Q: What surface does this nanobody cover on its target, an ASCH domain-containing protein from Nostocales?

Target: MIMFENILMLSIKPKYAAMILSGEKKVELRRVRTRLKHGDLVLVYVSSPIKALVATFQVDNIVQSEIKAIPKDLNDFWTRIENIAGISCHEYKTYYNNASTIVAIFIKNLKELNDPIELETLRATIPRFQPPQSYRYLKHSEIQLFESLIQDISVISPTKK

Starting nanobody: QVQLVESGGGLVQAGGSLRLSCAASGRTFRIYRMGWFRQAPGKEREFVAAIFVYDDFPYYADSVKGRFTISRDNAKNTVYLQMNSLKPEDTAVYYCAARRGFGPPTNPSDANYWGQGTQVTVSS

Predicted structure:
């Protein structure tokens, strides 16, 4: 029996999900604090037009800090992540303009589902399923249903070329 | 359910260029990656390049980076491989591949559909 305290379903735009699965993007940036900790499970839901669950990952590290009115701190953090963020410096600065919090979720143990689980299937399997707008935690009533869905799917492991 | 037809192969001198095409037909609405593999005589089929079909995001094998460019024409449901600076080592049958998954099909087992192949021969 695998016990996760927090399972978060994360809504990600198609381009960024593709970057994550190609290994080009290894950190997801948000502006709202989470309860996520090292080792927690994240379900990757790809937003419209895809509308499907495509992968899972575990949290490798998480940074959750208040943004001070000191540009040096944002610039310093950017230099740490610029090669793995999957966005431009301009997009990064625009995203955090007027934001009070930086949240950076570092990705490990990425596992792609053999086939995406489409929204129609999620709704047929999980009573009253609502896809996240940004993210949401799984309800306890959902956890066993999701474990069944994911366990029936083989995960493609990365290989060296 | 999905048919892939390659074209554009042929004989070319080293240093030359070729452009391969792969037209997809059938039930293509759940294909998220398309790309190319190649197989030289006596060797295993190896990954060349793939593209994410919703945002033209490419992924390349190290051996072809900087020389090959993959692209897509949404209107024709077609993927192209522009091969420049060709070397005799690029000689192979090139296969179009399509995948219903989001990750690039870096292993042959990742592909759900295959074309029949097109021969590329690079003479020295």
């Amino acid at each position: 029996m695998i016990m996760f305290e927090n399972i978060l379903m994360l809504s990600i735009k198609p381009k960024y999900a593709a970057m994550i699965l190609s290994g080009e993007k290894k950190v997801e940036l948000r502006r709202v604090r989470t309860r996520l900790k090292h080792g927690d499970l994240v379900l990757v839901y790809v937003s419209s037009p895809i509308k499907a669950l495509v992968a899972t990952f575990q949290v490798d590290n998480i940074v959750q800090s208040e943004i001070k009115a000191i540009p040096k701190d944002l610039n310093d953090f950017w230099t740490r992540i610029e090669n793995i963020a999957g966005i431009s410096c301009h997009e990064y600065k625009t995203y955090y303009n007027n934001a009070s919090t930086i949240v950076a979720i570092f990705i490990k143990n990425l596992k792609e589902l053999n086939d995406p689980i489409e929204l129609e299937t999620l709704r047929a399997t999980i009573p009253r399923f609502q896809p996240p707008q940004s993210y949401r935690y799984l309800k306890h009533s959902e956890i066993q249903l999701f474990e069944s869905l994911i366990q029936d799917i083989s995960v493609i492991s990365p290989t060296k070329k | 359910q999905v048919q892939l037809v390659e074209s554009g192969g042929g004989l070319v001198q080293a240093g030359g260029s070729l452009r391969l095409s792969c037209a997809a037909s059938g039930r293509t609405f759940r294909i998220y990656r398309m790309g190319w593999f190649r197989q030289a005589p006596g060797k295993e089929r190896e990954f060349v390049a793939a593209i994410f079909v919703y945002d033209d995001f490419p992924y390349y094998a190290d051996s072809v980076k900087g020389r090959f460019t993959i692209s897509r024409d949404n209107a024709k449901n077609t993927v192209y491989l522009q091969m420049n600076s060709l070397k005799p080592e690029d000689t192979a049958v090139y296969y179009c591949a399509a995948r219903r998954g989001f990750g690039p099909p870096t292993n042959p087992s990742d592909a759900n559909y295959w074309g029949q192949g097109t021969q590329v021969t690079v003479s020295s």

A: It covers a helical stretch from Pro14 to Ser22, nearby hydrophobic residues including Val46, Ile50 and Val54, and an acidic loop from Glu112 to Glu118. Numbering is sequential along each chain, not by an antibody scheme. All structures and outcomes here are computed rather than measured.

Q: The first design is Tyr32Asp/Arg33Gln, in the binder's CDR1. Tyr32 rests against target Ile50 and Pro116, and Arg33 hydrogen-bonds to Ser22 and the Ala18 backbone. Would the predicted hold be firmer?

A: No, much weaker. No reliable binding arrangement emerges, and either replacement could be responsible.

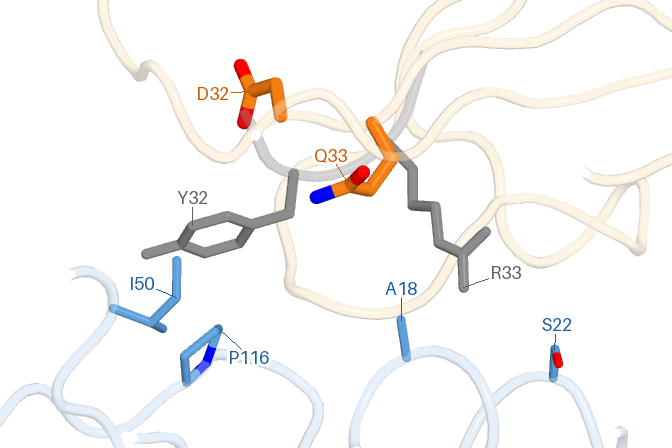
Tyr32Asp/Arg33Gln near target Ala18, Ser22, Ile50 and Pro116, with old side chains gray, new ones orange and target residues blue. Each close-up shows one of several predicted models, with close polar atoms joined by dashes; a bond that most other predictions lack is treated as absent in the text.

Q: Pro104 in CDR3 lies against target Ser22. How does Pro104Ala rank against the current lead?

A: The lead is predicted to bind far more strongly. Alanine only grazes Leu21 and Ser22; proline probably both fills this spot and stiffens the loop.

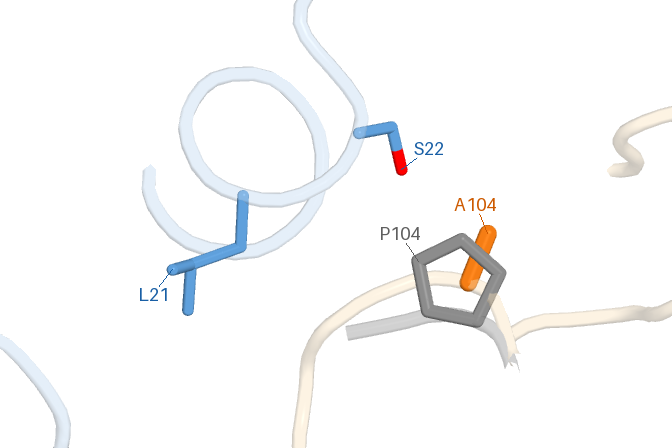
Pro104Ala beside target Leu21 and Ser22.

Q: In CDR2, Asp55 meets target Lys15, while CDR3's Thr106 has no steady contact. Does predicted binding drop with Asp55Trp/Thr106Glu?

A: Yes, sharply, and the placement becomes uncertain. A bulky ring may suit the lysine less than an acid does, but Thr106Glu could also contribute.

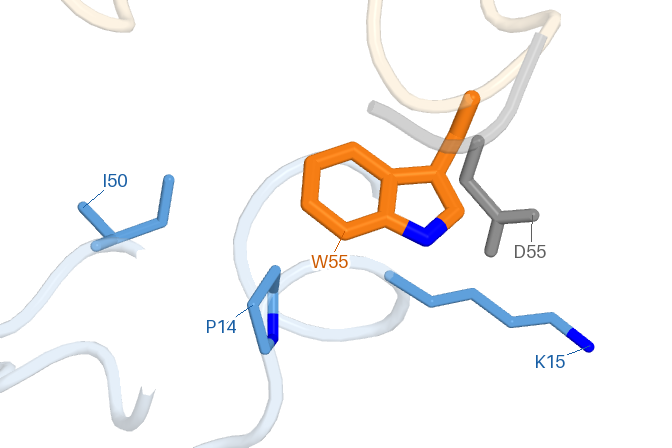
Asp55Trp near target Pro14, Lys15 and Ile50.

Q: Tyr32Arg/Arg99Gln replaces the ring on target Ile50 and Pro116, and the CDR3 arginine salt-bridged to Glu112. Would the modelled grip tighten?

A: No, it loosens greatly, with no dependable docking. Losing either the ring or the charge pair might explain that.

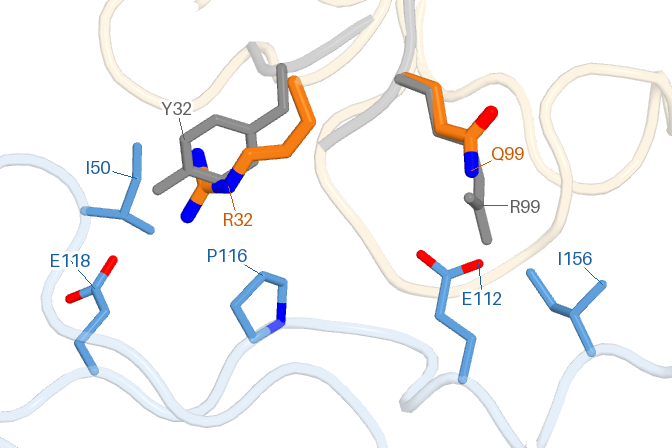
Tyr32Arg/Arg99Gln laid onto the earlier design's pose, near target Ile50, Glu112, Pro116, Glu118 and Ile156.

Q: Phe102 in CDR3 touches target Ala17, Ala18, Leu21, Val46, Ile50 and Val54, and its backbone hydrogen-bonds to Glu112. Which is predicted to bind more strongly, Phe102Leu or the lead?

A: The variant, which becomes the current lead. Leucine keeps Leu21, Val46, Ile50 and the backbone bond. It touches fewer residues, so it may simply fit this hydrophobic patch with less strain.

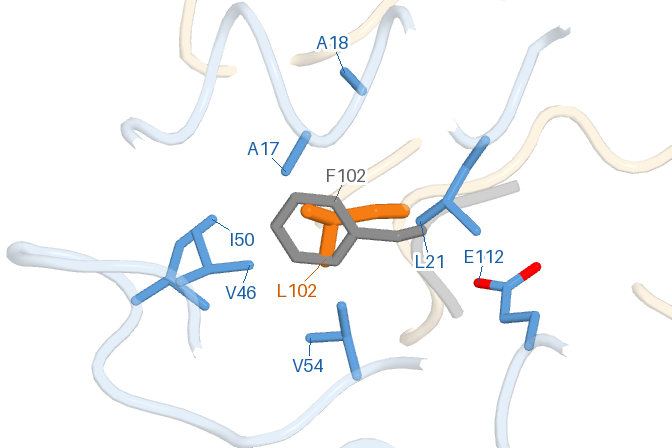
Phe102Leu among target Ala17, Ala18, Leu21, Val46, Ile50, Val54 and Glu112.

Q: Arg33 now only brushes target Ala18 and Ser22, while CDR2's Phe57 covers Ala18, Met19 and Glu24. Does Arg33His/Phe57Tyr lower predicted binding?

A: Yes, greatly, leaving no clear arrangement. Histidine's shorter reach or tyrosine's added hydroxyl could be the cause.

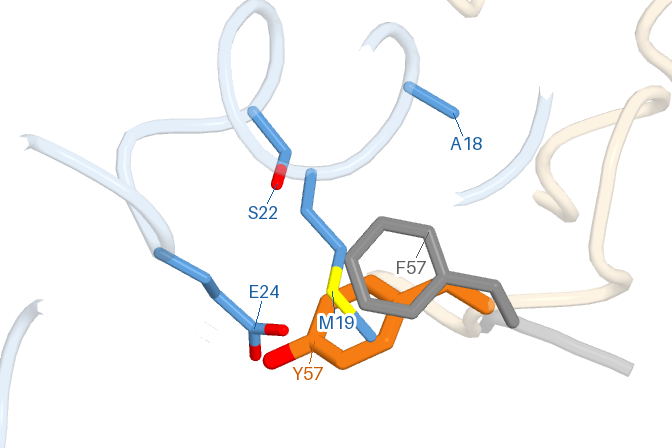
Phe57Tyr laid onto the earlier design's pose, near target Ala18, Met19, Ser22 and Glu24.

Q: Tyr32 still lies on target Ile50 and Pro116. Would Tyr32Lys alone be expected to hold more firmly?

A: No, far less firmly, and without a trustworthy placement. These nonpolar neighbors probably favor a ring over a charge, consistent with the aspartate and arginine designs.

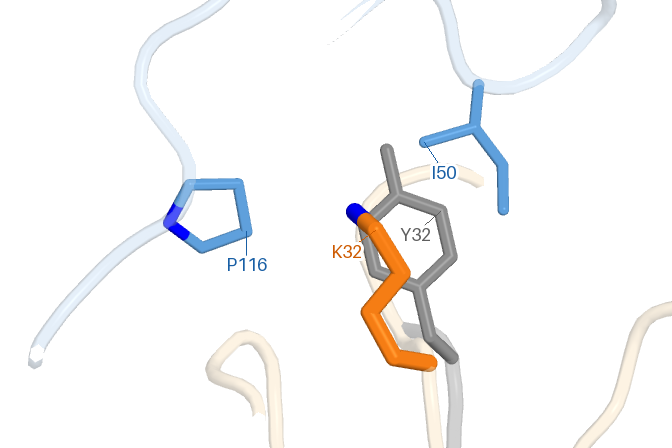
Tyr32Lys laid onto the earlier design's pose, near target Ile50 and Pro116.

Q: CDR1's Phe29 has no steady contact, and CDR3's Gly101 skims target Glu112 and Pro116. Where does Phe29Ser/Gly101Leu rank?

A: It is predicted to bind more strongly and becomes the current lead. Leu101 lies against Glu112, Asn114 and Pro116, while Ser29 makes no steady contact. The binder gives up Tyr32's contact with Pro116, Leu102's with Val46, and Arg100's salt bridge to Asp115. Filling the space beside glycine plausibly helps, though the two replacements cannot be separated.

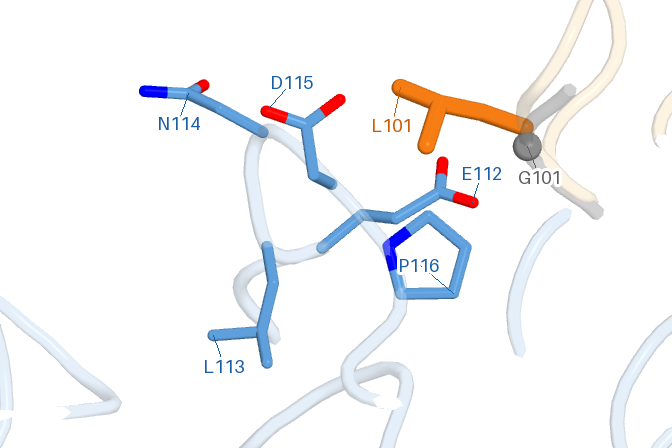
Gly101Leu beside the target loop from Glu112 to Pro116.

Q: Leu102 now touches target Leu21, Ile50 and Val54, with its backbone bonded to Glu112. Does Leu102Pro reduce predicted binding?

A: Yes, steeply, and no convincing complex forms. Proline lacks a backbone NH and leucine's reach, so it may sacrifice both bond and packing.

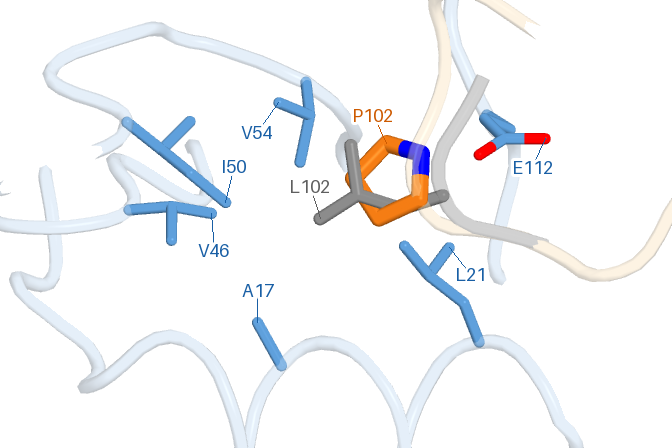
Leu102Pro near target Ala17, Leu21, Val46, Ile50, Val54 and Glu112.

Q: CDR2's Phe52 touches target Pro14, Ala18 and Ile50, and Leu101 touches Glu112, Asn114 and Pro116. Would Phe52Leu/Leu101Val strengthen the modelled hold?

A: No, it weakens greatly. Leu52 loses Ile50 and Val101 keeps only Glu112, suggesting that one or both are too small. Other binder contacts with Ala18 and Ser22 also go, despite gains at Lys15, Asp115 and Pro116.

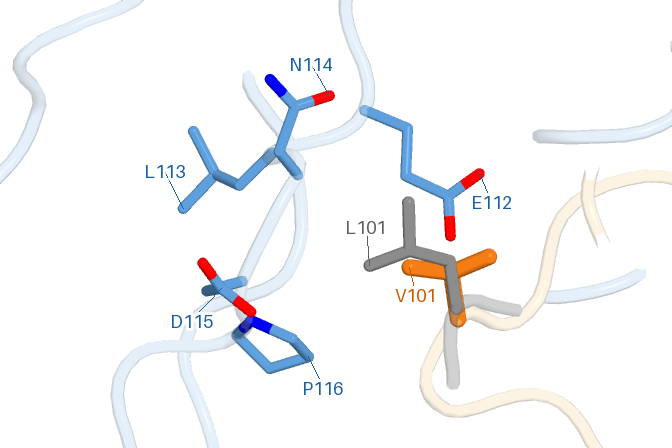
Leu101Val beside the target loop from Glu112 to Pro116.

Q: Phe52Trp/Tyr54Phe alters that same Phe52 and the CDR2 tyrosine on target Pro49 and Ile50. Which binds more strongly, variant or lead?

A: The lead is predicted to, by far; the variant has no reliable placement. Tryptophan may crowd the helix, though the lost hydroxyl is not tested separately.

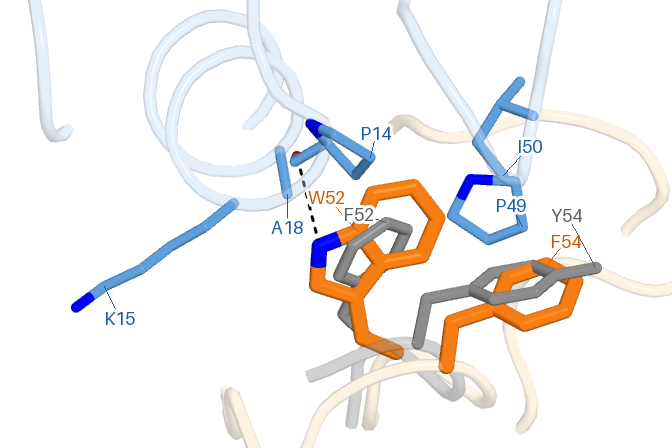
Phe52Trp/Tyr54Phe near target Pro14, Lys15, Ala18, Pro49 and Ile50.

Q: Arg30 in CDR1 forms a salt bridge with target Glu118. Does predicted binding fall with Arg30Asp?

A: No, it holds about steady, and the lead stays. Aspartate makes no lasting contact, so the bridge seems to contribute little.

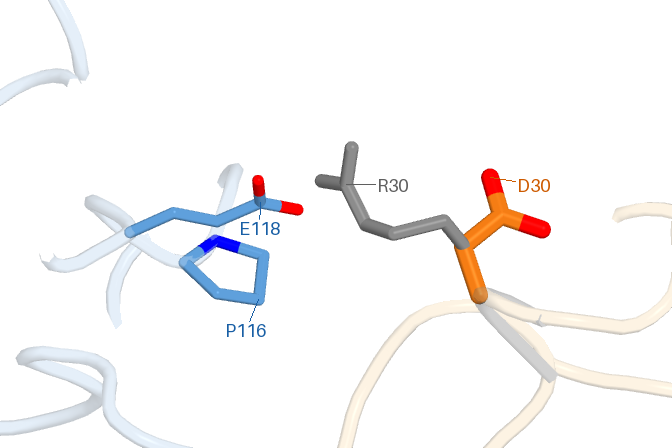
Arg30Asp near target Pro116 and Glu118.

Q: Tyr32 now touches only target Ile50, and Leu101 lines the acidic loop. Would Tyr32Gln/Leu101Pro be expected to grip more firmly?

A: No, far less firmly, with no settled arrangement. Glutamine removes the ring and proline may distort CDR3; either could suffice.

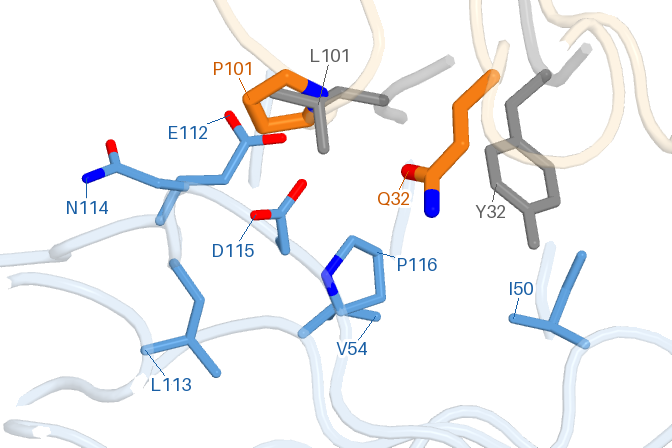
Tyr32Gln/Leu101Pro near target Ile50, Val54 and Glu112 to Pro116.

Q: Tyr54 rests on target Pro49 and Ile50. How does Tyr54Leu rank against the lead?

A: They look equivalent in the predictions, so the lead stays. Leucine keeps both contacts, suggesting that nonpolar bulk is enough here. The binder's Leu102 regains Val46, while Phe52 loses Ile50.

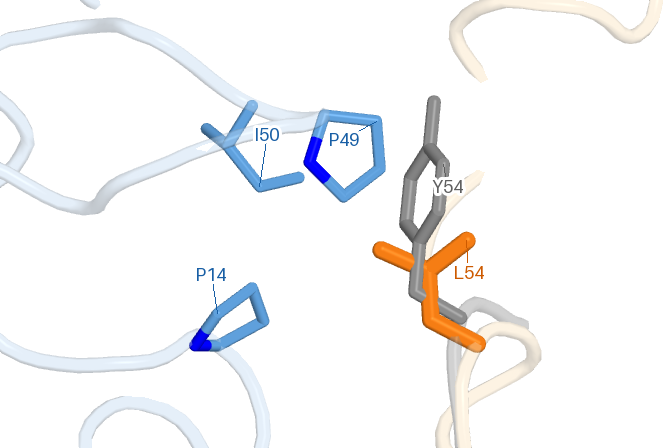
Tyr54Leu near target Pro14, Pro49 and Ile50.

Q: Leu101 touches target Glu112, Asn114 and Pro116, and Gly103's backbone bonds to Glu112. Does Leu101Met/Gly103Asp lower predicted binding?

A: Yes, greatly. Met101 misses Pro116. Asp103 keeps the backbone bond and touches Leu21, but brings negative charge close to Glu112. The binder also loses Arg99's salt bridge, Leu102's contact with Ile50 and Tyr59's with Ser22. Repulsion is a plausible cause, though methionine may share the blame.

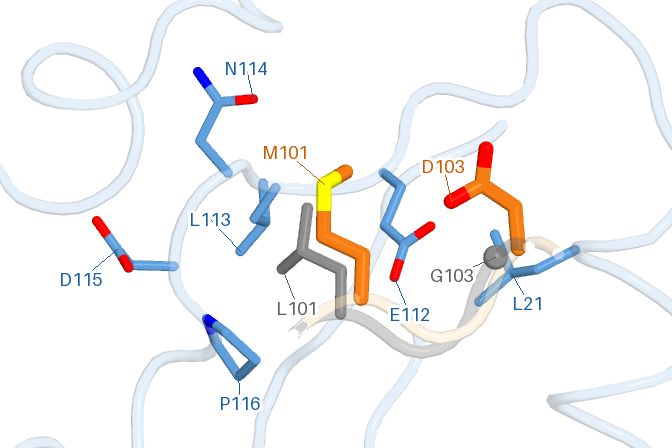
Leu101Met/Gly103Asp near target Leu21 and Glu112 to Pro116.

Q: Arg99 pairs with target Glu112. Would Arg99Tyr give a firmer predicted hold?

A: No, a much weaker one. Tyrosine finds no steady partner, and binder contacts with Ala18, Ile50 and Lys15 slip, though Leu102 gains Val46. The charge pair probably helps seat the binder, consistent with the earlier Arg99Gln design.

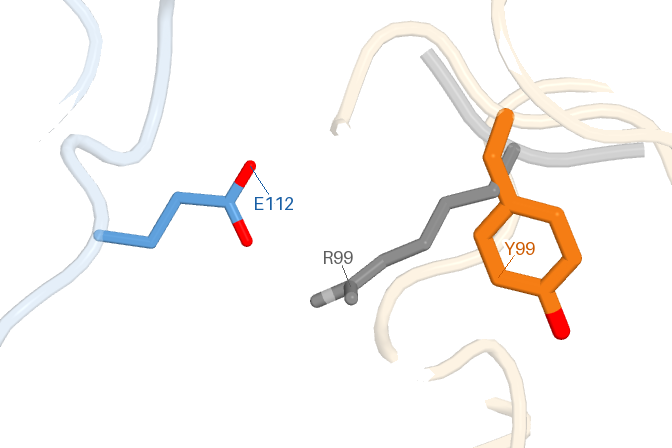
Arg99Tyr near target Glu112.

Q: Leu101 spans target Glu112, Asn114 and Pro116. Which ranks higher, Leu101Phe or the lead?

A: The lead is predicted to bind far more strongly. Phenylalanine misses Pro116 and Leu102 loses Ile50, although Arg100 regains its bridge to Asp115. Valine and methionine miss Pro116 too, so leucine's shape seems to matter more than greasiness alone.

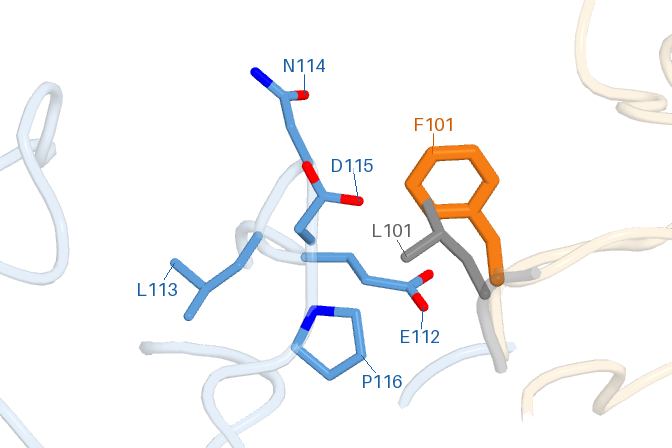
Leu101Phe beside the target loop from Glu112 to Pro116.

Q: Phe57 covers target Ala18, Met19 and Glu24, while CDR3's Asn107 has no steady contact. Does predicted binding drop with Phe57Leu/Asn107Ser?

A: No, it climbs, making this the current lead. Leu57 touches Lys15 instead, Asp55 gains a hydrogen bond to the Lys15 backbone, and Ser107 has no steady partner. A smaller side chain may let CDR2 settle against the helix, but neither replacement is tested alone.

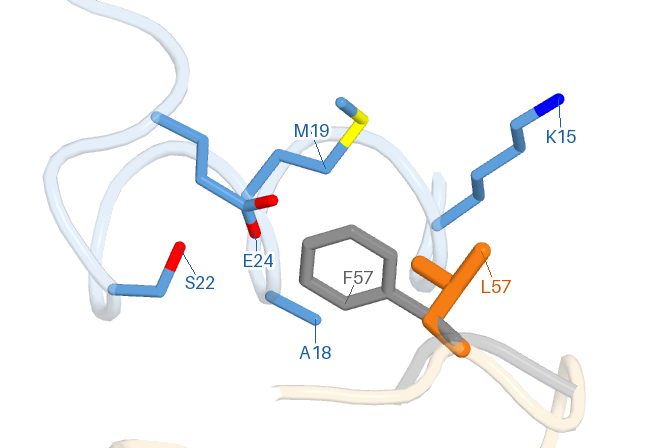
Phe57Leu near target Lys15, Ala18, Met19, Ser22 and Glu24.

Q: Which design is best overall?

A: This one, carrying Phe29Ser/Phe57Leu/Gly101Leu/Phe102Leu/Asn107Ser. It is predicted to bind far more strongly than the starting nanobody, with a confidently modelled interface.

Final nanobody: QVQLVESGGGLVQAGGSLRLSCAASGRTSRIYRMGWFRQAPGKEREFVAAIFVYDDLPYYADSVKGRFTISRDNAKNTVYLQMNSLKPEDTAVYYCAARRLLGPPTSPSDANYWGQGTQVTVSS

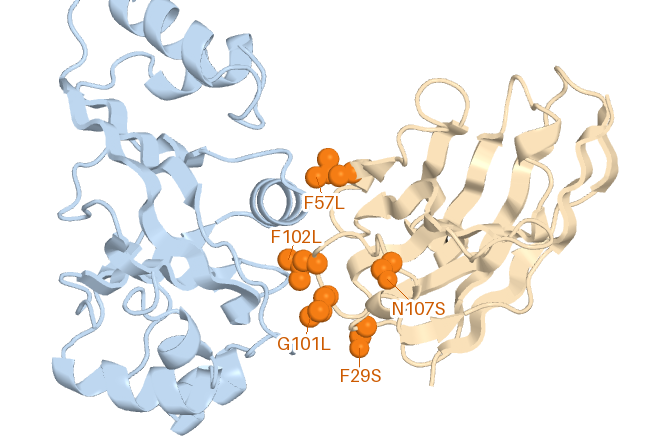
The whole final complex, with the target pale blue, the binder pale orange and side chains that differ from the start as orange spheres.

Q: What does this target want from a binder?

A: In CDR3, the predictions favor leucine at 102 on target Leu21, Ile50 and Val54, leucine at 101 reaching Pro116, and Pro104 against Ser22. Target Glu112 is best met by Arg99 and backbone hydrogen bonds from positions 102 and 103. In CDR1, they favor Tyr32 on Ile50.

Along the target helix, the favored design has Arg33, Phe52, Asp55 and Leu57, though those positions change only in paired replacements. Binder position 54 accepts tyrosine or leucine, and the Arg30 salt bridge appears dispensable.

The predictions argue against a charge at 32, losing the arginine at 99 or the proline at 104, phenylalanine at 101 and proline at 102. More tentatively, they disfavor tryptophan at 52 or 55 and an acid at 103, next to target Glu112.